# Fitting a minibinder to an ImmA/IrrE family metallo-endopeptidase

The surface this binder covered combined an aromatic and aliphatic patch, formed largely by a helix and neighbouring strands, with a glutamate-rich loop to one side. It belonged to an ImmA/IrrE family metallo-endopeptidase from Fannyhessea vaginae, and the 92-residue minibinder lay against it mainly through its second helix.

Target: MYWDSSDYEAMSKMVIDIYLDYEIRTFPVDEKDVCRKLSVKLLRYSDFPNFVKAVSEDAFYVPPTTKNPPIIFYNDLQMNEGRRRYNVFHELKHFVCGDTEETLHDENMADFFARYFMCPIPVLISRRVSDIPTIMSDYNIGLQAANNVLNNLRNRRMRHGDKIFEHEKALVNLIEGGDEN

Starting binder: MDEELAEKLRREFEKLEKIKDIDSPAGRIKVKRIFKTAKKEIVVYQIFGEGSSEEALEELFEKVEKMLSLFENNDREEFKKKVRELLEELKK

All structures and outcomes here were computed predictions, with no assay behind them. A script chose the mutations and applied them to the best design so far, which I call the template. Residues belong to the binder unless marked as the target's.

## Trial 1

There was reason to expect stronger binding from Ile29→Phe/Arg33→Ser. On helix 2, Ile29 had made no consistent contact, whereas Phe29 lay against target Glu102, Thr103 and Leu104. Ser33 only grazed target Glu102, where arginine had packed, and Lys30 gained a salt bridge to target Glu101. The broad ring and smaller neighbour may together have suited the loop. This became the template.

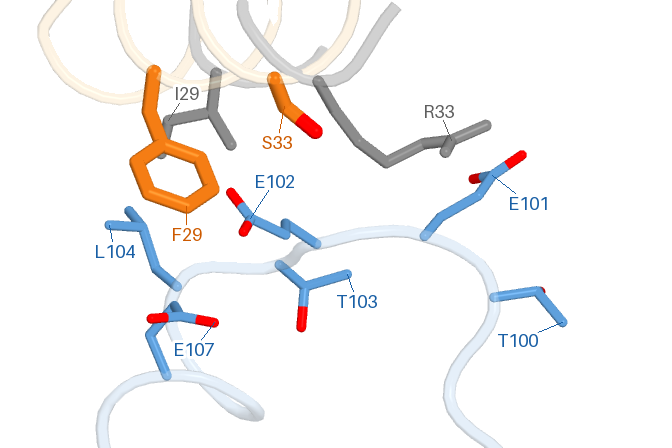
Ile29→Phe/Arg33→Ser near target Glu102, Thr103 and Leu104, with old side chains gray, new ones orange and target residues blue. Throughout, dashed lines are the polar contacts of just the one model drawn; the text goes by what most predictions agree on, which may be fewer bonds.

## Trial 2

Next came Ala26→Phe/Lys36→Met/Phe48→Met, which was predicted to hurt binding badly. Met36 touched target Val55 but lost lysine's salt bridge to target Glu102, a plausible cost of removing the charge. Position 26 stayed out of contact, and position 48 shifted from target Asn68 and Ile71 to target Lys67 and Asn68.

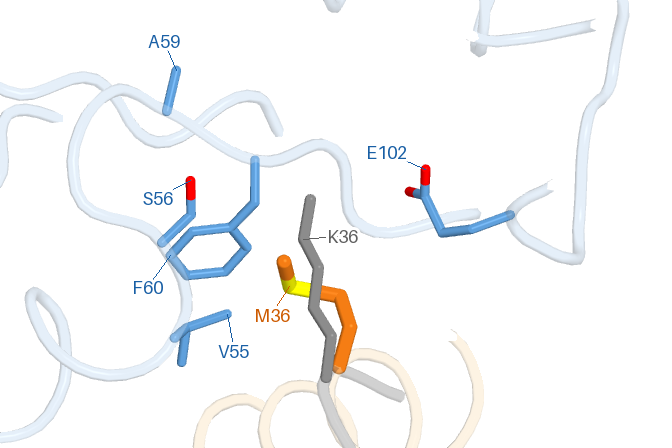
Lys36→Met with target Val55, Phe60 and Glu102.

## Trial 3

Phe29→Met/Lys36→Asn/Lys39→Thr made predicted binding far weaker. It removed the ring on the loop, the charge facing target Glu102, and the lysine that hydrogen-bonded to the backbone of target Ala54. The variant could not be placed reliably, so its new contacts were unknown.

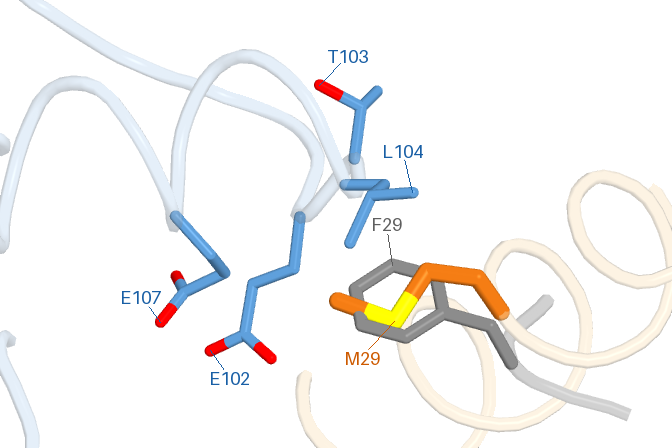
Phe29→Met with target Glu102, Thr103, Leu104 and Glu107.

## Trial 4

In the Val44→Met/Glu65→Gln variant, the binder's modelled hold was essentially unchanged. The longer Met44 kept valine's contact with target Val62 and also reached target Asn68 and Phe73, while position 65 on helix 3 still only brushed target Ala54. The extra contacts brought no clear benefit, and the template stayed.

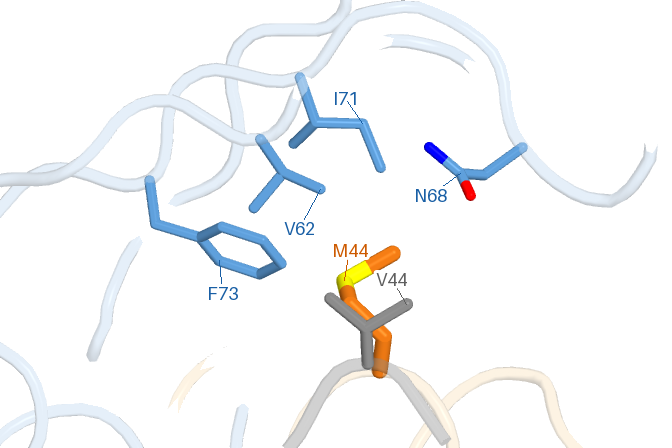
Val44→Met with target Val62, Asn68, Ile71 and Phe73.

## Trial 5

If I had to sum up the prediction for Glu4→Lys/Phe29→Leu/Lys30→Glu in a word, it'd be worse. The charge reversals broke the salt bridges from Glu4 to target Lys67 and from Lys30 to target Glu101. Of the ring's former partners, Leu29 kept only target Leu104. Any of these losses could have contributed.

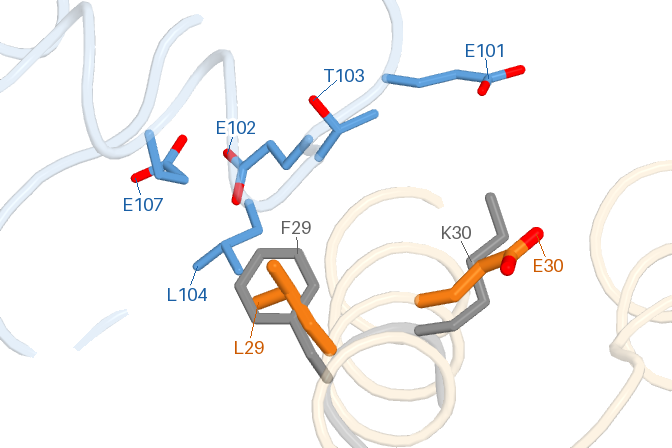
Phe29→Leu/Lys30→Glu with target Glu101, Glu102 and Leu104.

## Trial 6

For the binder carrying Phe29→Asp/Ser33→Ala/Ile47→Pro, computed association was heavily disfavored relative to the template. Asp29 and Ala33 lost touch with the acidic loop, which probably repelled the aspartate. Pro47 kept target Phe48 but lost target Phe73, and proline, lacking a backbone amide hydrogen, may also have distorted helix 2.

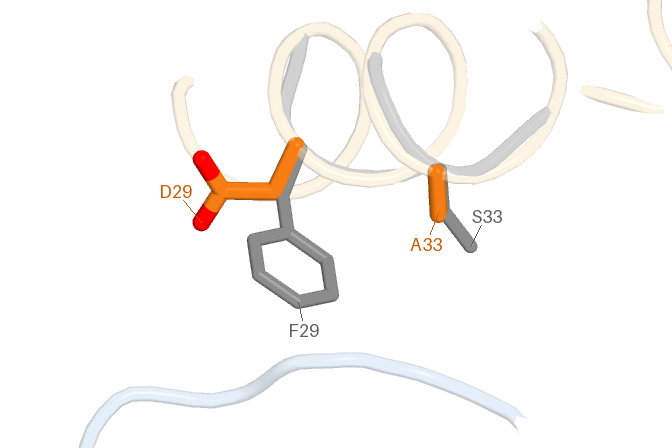
Phe29→Asp/Ser33→Ala, with the old binder laid onto the new pose and no target residue near enough to draw.

## Trial 7

With Ala26→Leu/Lys36→Ser/Val43→Ile, there was reason to expect much weaker binding. Short, neutral Ser36 lost the salt bridge to target Glu102, and Lys30 lost its bridge to target Glu101. Ile43 kept target Phe51 while trading target Val55 for Val52, and Leu26 skimmed target Leu104. New bonds from Ser33 and Lys40 to target Glu102 apparently did not compensate.

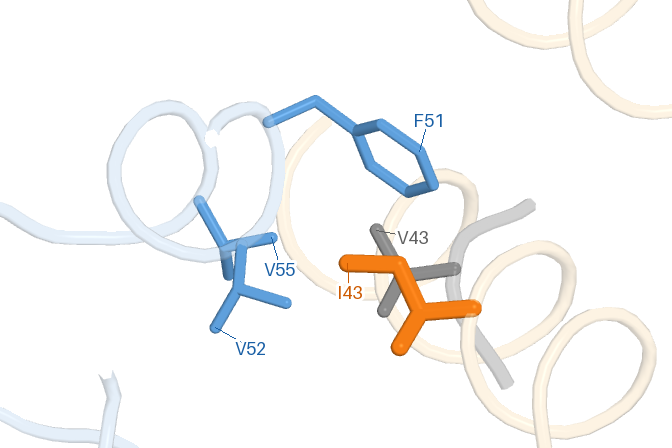
Val43→Ile with target Phe51, Val52 and Val55.

## Trial 8

Let's talk about Ala26→Lys/Phe29→Ile/Lys39→His/Phe61→Trp. It hurt predicted binding severely. Ile29 let go of the loop, His39 lost the hydrogen bond to the backbone of target Ala54, and Lys26 found no partner. On helix 3, the bulkier Trp61 met target Phe51 and Ala54 instead of target Ala54 and Val55. Undoing the earlier loop packing probably explained part of the drop.

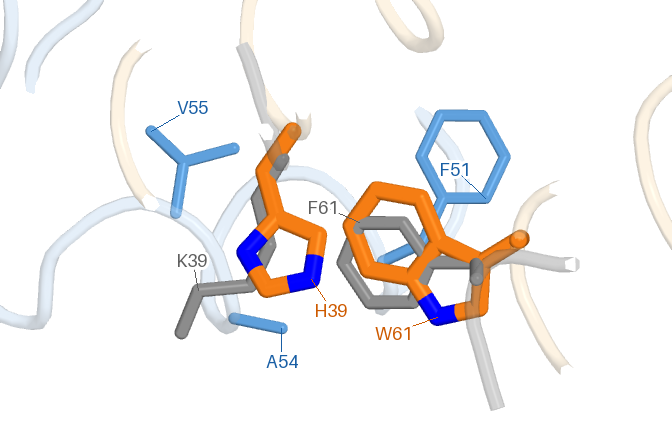
Lys39→His/Phe61→Trp with target Phe51, Ala54 and Val55.

## Trial 9

Lys15→Ala/Phe29→Met/Lys36→Arg/Lys40→Phe made computed binding far weaker. In the template, Lys15 had paired with target Glu101, Phe29 and Lys36 had held the same loop, and Lys40 had rested on target Val55 and Phe60 while bonding to the backbone of target Tyr61. No trustworthy arrangement emerged, so whether arginine could stand in for Lys36 remained open.

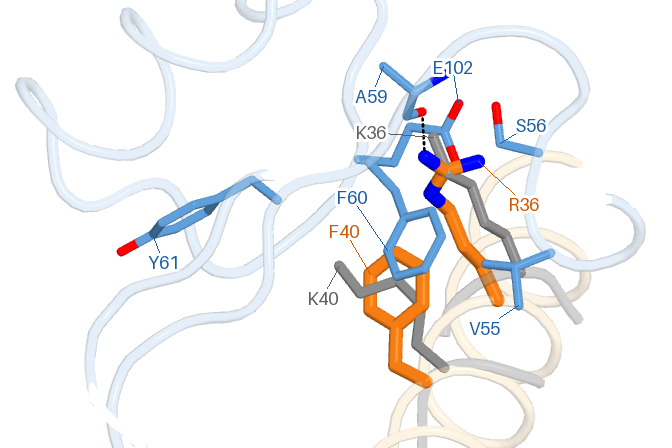
Lys36→Arg/Lys40→Phe with target Val55, Phe60, Tyr61 and Glu102.

## Trial 10

In the Val44→Asn/Phe61→Tyr variant, the predicted hold on the target was much weaker. Asn44 exchanged packing against target Val62 for a hydrogen bond to target Asn68. Tyr61 bonded to the backbone of target Phe51 and Val55, and its packing shifted from the latter to the former. Polar groups must shed water to enter an interface, and these bonds may not have repaid that cost.

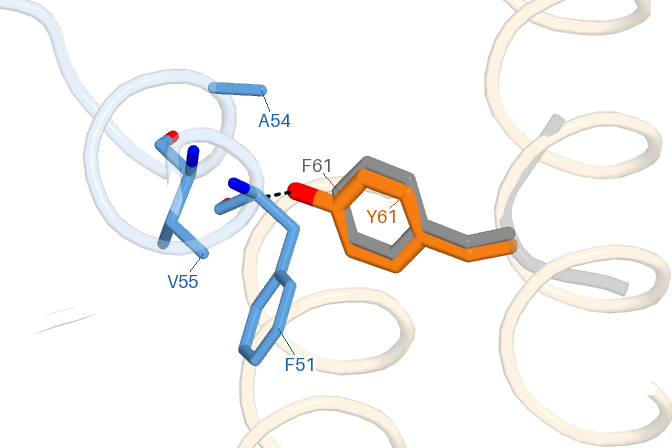
Phe61→Tyr with target Phe51, Ala54 and Val55.

## Trial 11

In a word, the prediction for Ile47→Leu/Phe61→Leu/Glu65→Gln was better. Leu47 kept target Phe48 and Phe73 and added target Phe51, suggesting that its branching suited this aromatic cluster. Leu61 retained target Ala54 but gave up target Val55, and Gln65 remained marginal. No mutation could be credited alone, and all three entered the template.

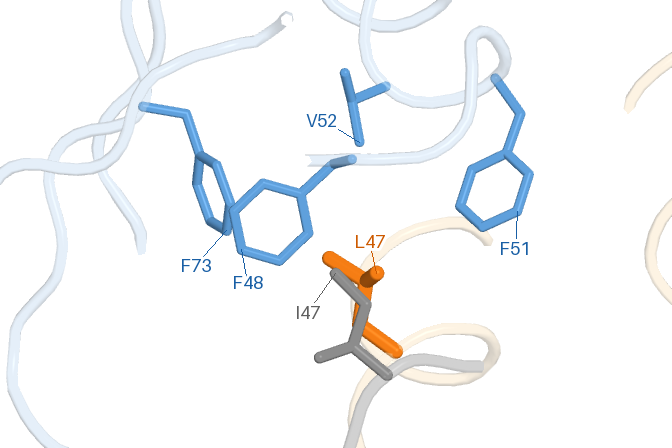
Ile47→Leu with target Phe48, Phe51, Val52 and Phe73.

## Trial 12

For the binder carrying Ala26→Glu/Val44→Met/Gln46→Leu/Glu58→Met, modelled association was favored over the template. Leu46 replaced a polar side chain against target Phe51, and Met58 reached that ring from helix 3, as glutamate had not. Met44 added target Phe73, while Glu26 made no lasting contact. Since Met44 had appeared in a neutral trial, the greasier surroundings of target Phe51 seemed the likelier explanation. All four were carried forward.

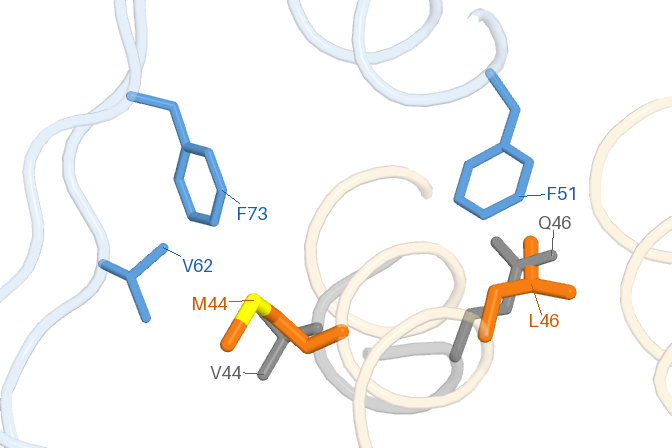
Val44→Met/Gln46→Leu with target Phe51, Val62 and Phe73.

## Trial 13

There was reason to expect that Ser33→Lys/Lys36→Val/Phe48→His/Met58→Val weakened binding. Lys33 formed salt bridges with target Glu102 and Glu107, and His48 reached target Lys67. However, target Glu102 lost both the backbone hydrogen bond that Ser33 had by then acquired and its bridge to Lys36, while Val58 fell short of target Phe51. Moving the positive charge along the helix seemingly did not cover these losses.

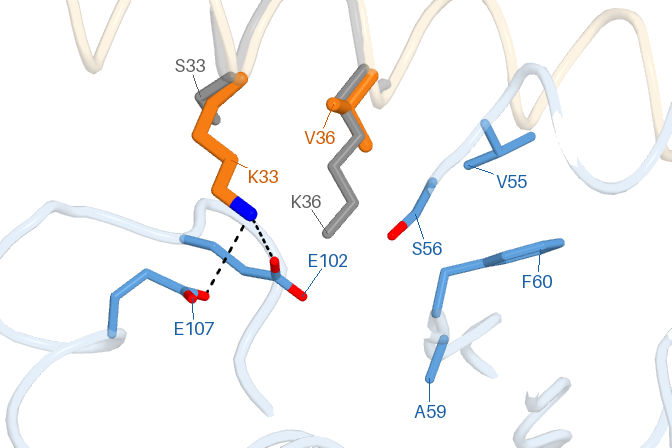
Ser33→Lys/Lys36→Val with target Val55, Glu102 and Glu107.

## Trial 14

Then came Leu47→Glu/Met58→Ile, which hurt predicted binding greatly. Glu47 stayed against target Phe48 and Phe51 but lost target Val52 and Phe73, and Ile58 no longer reached target Phe51. A carboxylate among aromatic rings was probably costly, and the shorter side chain at 58 may have added to the damage.

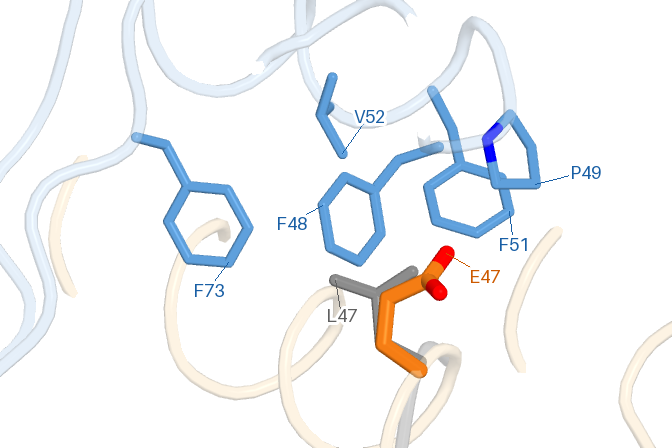
Leu47→Glu with target Phe48, Phe51, Val52 and Phe73.

## Trial 15

Pro25→Glu/Ile34→Phe/Phe35→Leu made computed binding no different to speak of. None of the old residues had held a steady contact. Glu25 now leaned on target Leu104, Phe34 grazed target Glu101, and Leu35 stayed clear. Lys30 lost its salt bridge to target Glu101, suggesting that it was dispensable or its loss was offset. The template was kept.

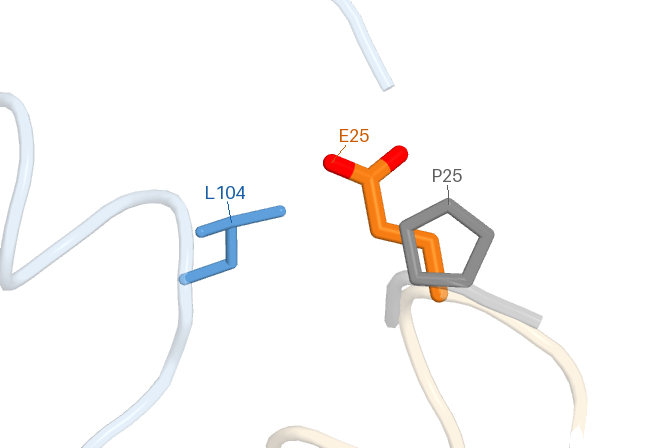
Pro25→Glu with target Leu104.

## Trial 16

In the Phe29→Asn/Lys36→Met/Leu46→Arg/Leu47→Glu variant, the modelled hold was far weaker. Asn29 scarcely met the loop, and Met36 touched target Glu102 without a charge to pair with it. Arg46 kept target Phe51 and added target Pro49, but Glu47 retained only target Phe48. Both ends of the interface appeared to suffer.

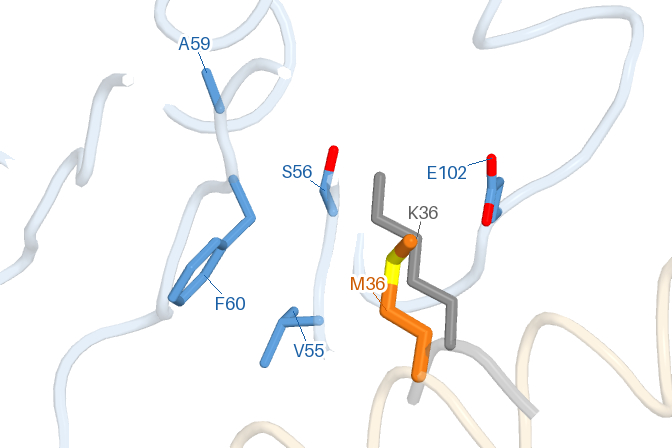
Lys36→Met with target Val55, Phe60 and Glu102.

## Trial 17

My summary of the prediction for Glu26→Phe/Phe29→Met/Lys39→Phe/Leu47→Gln would be much worse. Met29 covered less of the loop, Phe39 lost the hydrogen bond to the backbone of target Ala54, and Phe26 stayed unengaged. Gln47 kept only target Phe48, hinting that even an uncharged polar group fitted the cluster poorly.

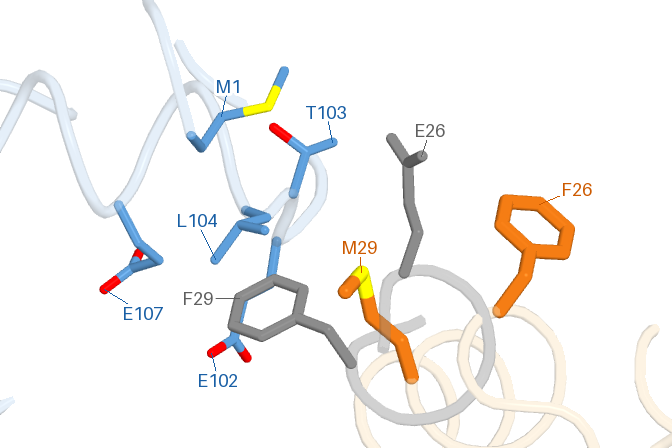
Glu26→Phe/Phe29→Met with target Met1, Glu102, Thr103, Leu104 and Glu107.

## Trial 18

For the binder carrying Ser24→Asp/Leu87→Ile, predicted association was on par with the template. Position 24 sat in a loop and position 87 in helix 4, and neither engaged the target before or after. Neither mutation was kept.

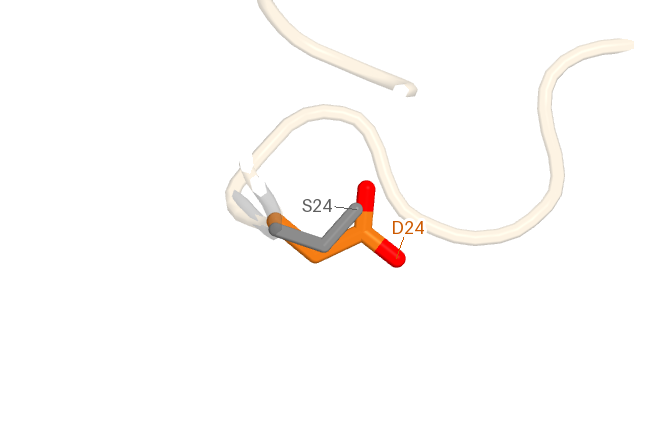
Ser24→Asp, with no target residue near enough to draw.

## What the predictions favored

The best design came from trial 12. It carried Ala26→Glu/Ile29→Phe/Arg33→Ser/Val44→Met/Gln46→Leu/Ile47→Leu/Glu58→Met/Phe61→Leu/Glu65→Gln and was predicted to bind far better than the start, with a confidently modelled interface.

Final binder: MDEELAEKLRREFEKLEKIKDIDSPEGRFKVKSIFKTAKKEIVMYLLFGEGSSEEALMELLEKVQKMLSLFENNDREEFKKKVRELLEELKK

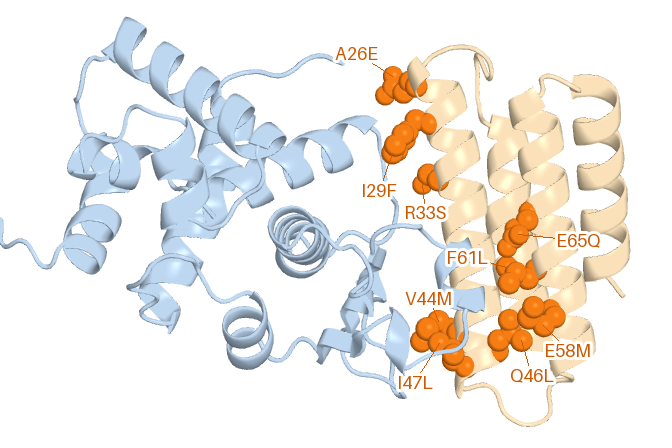
The final complex, with the target pale blue, the binder pale orange and side chains that differ from the start as orange spheres.

Every trial combined mutations, so preferences at single positions are inferences. At the target's acidic loop, the predictions favored an aromatic Phe29, a small hydrogen-bonding Ser33, and Lys36 paired with target Glu102. Every variant that replaced Phe29 or Lys36 fared worse. In the middle, the favored designs kept Lys39 and Lys40, which combined packing near target Val55 with hydrogen bonds to the target backbone.

On the hydrophobic patch, the predictions favored nonpolar side chains with enough reach: Leu47 among target Phe48, Phe51 and Phe73, with Val43, Leu46 and Met58 around target Phe51. Valine or methionine served at 44, and leucine sufficed at 61. They argued against proline or polar residues at 47, polar residues at 29, shortening Met58, and trading nonpolar packing for hydrogen bonds at 44 and 61.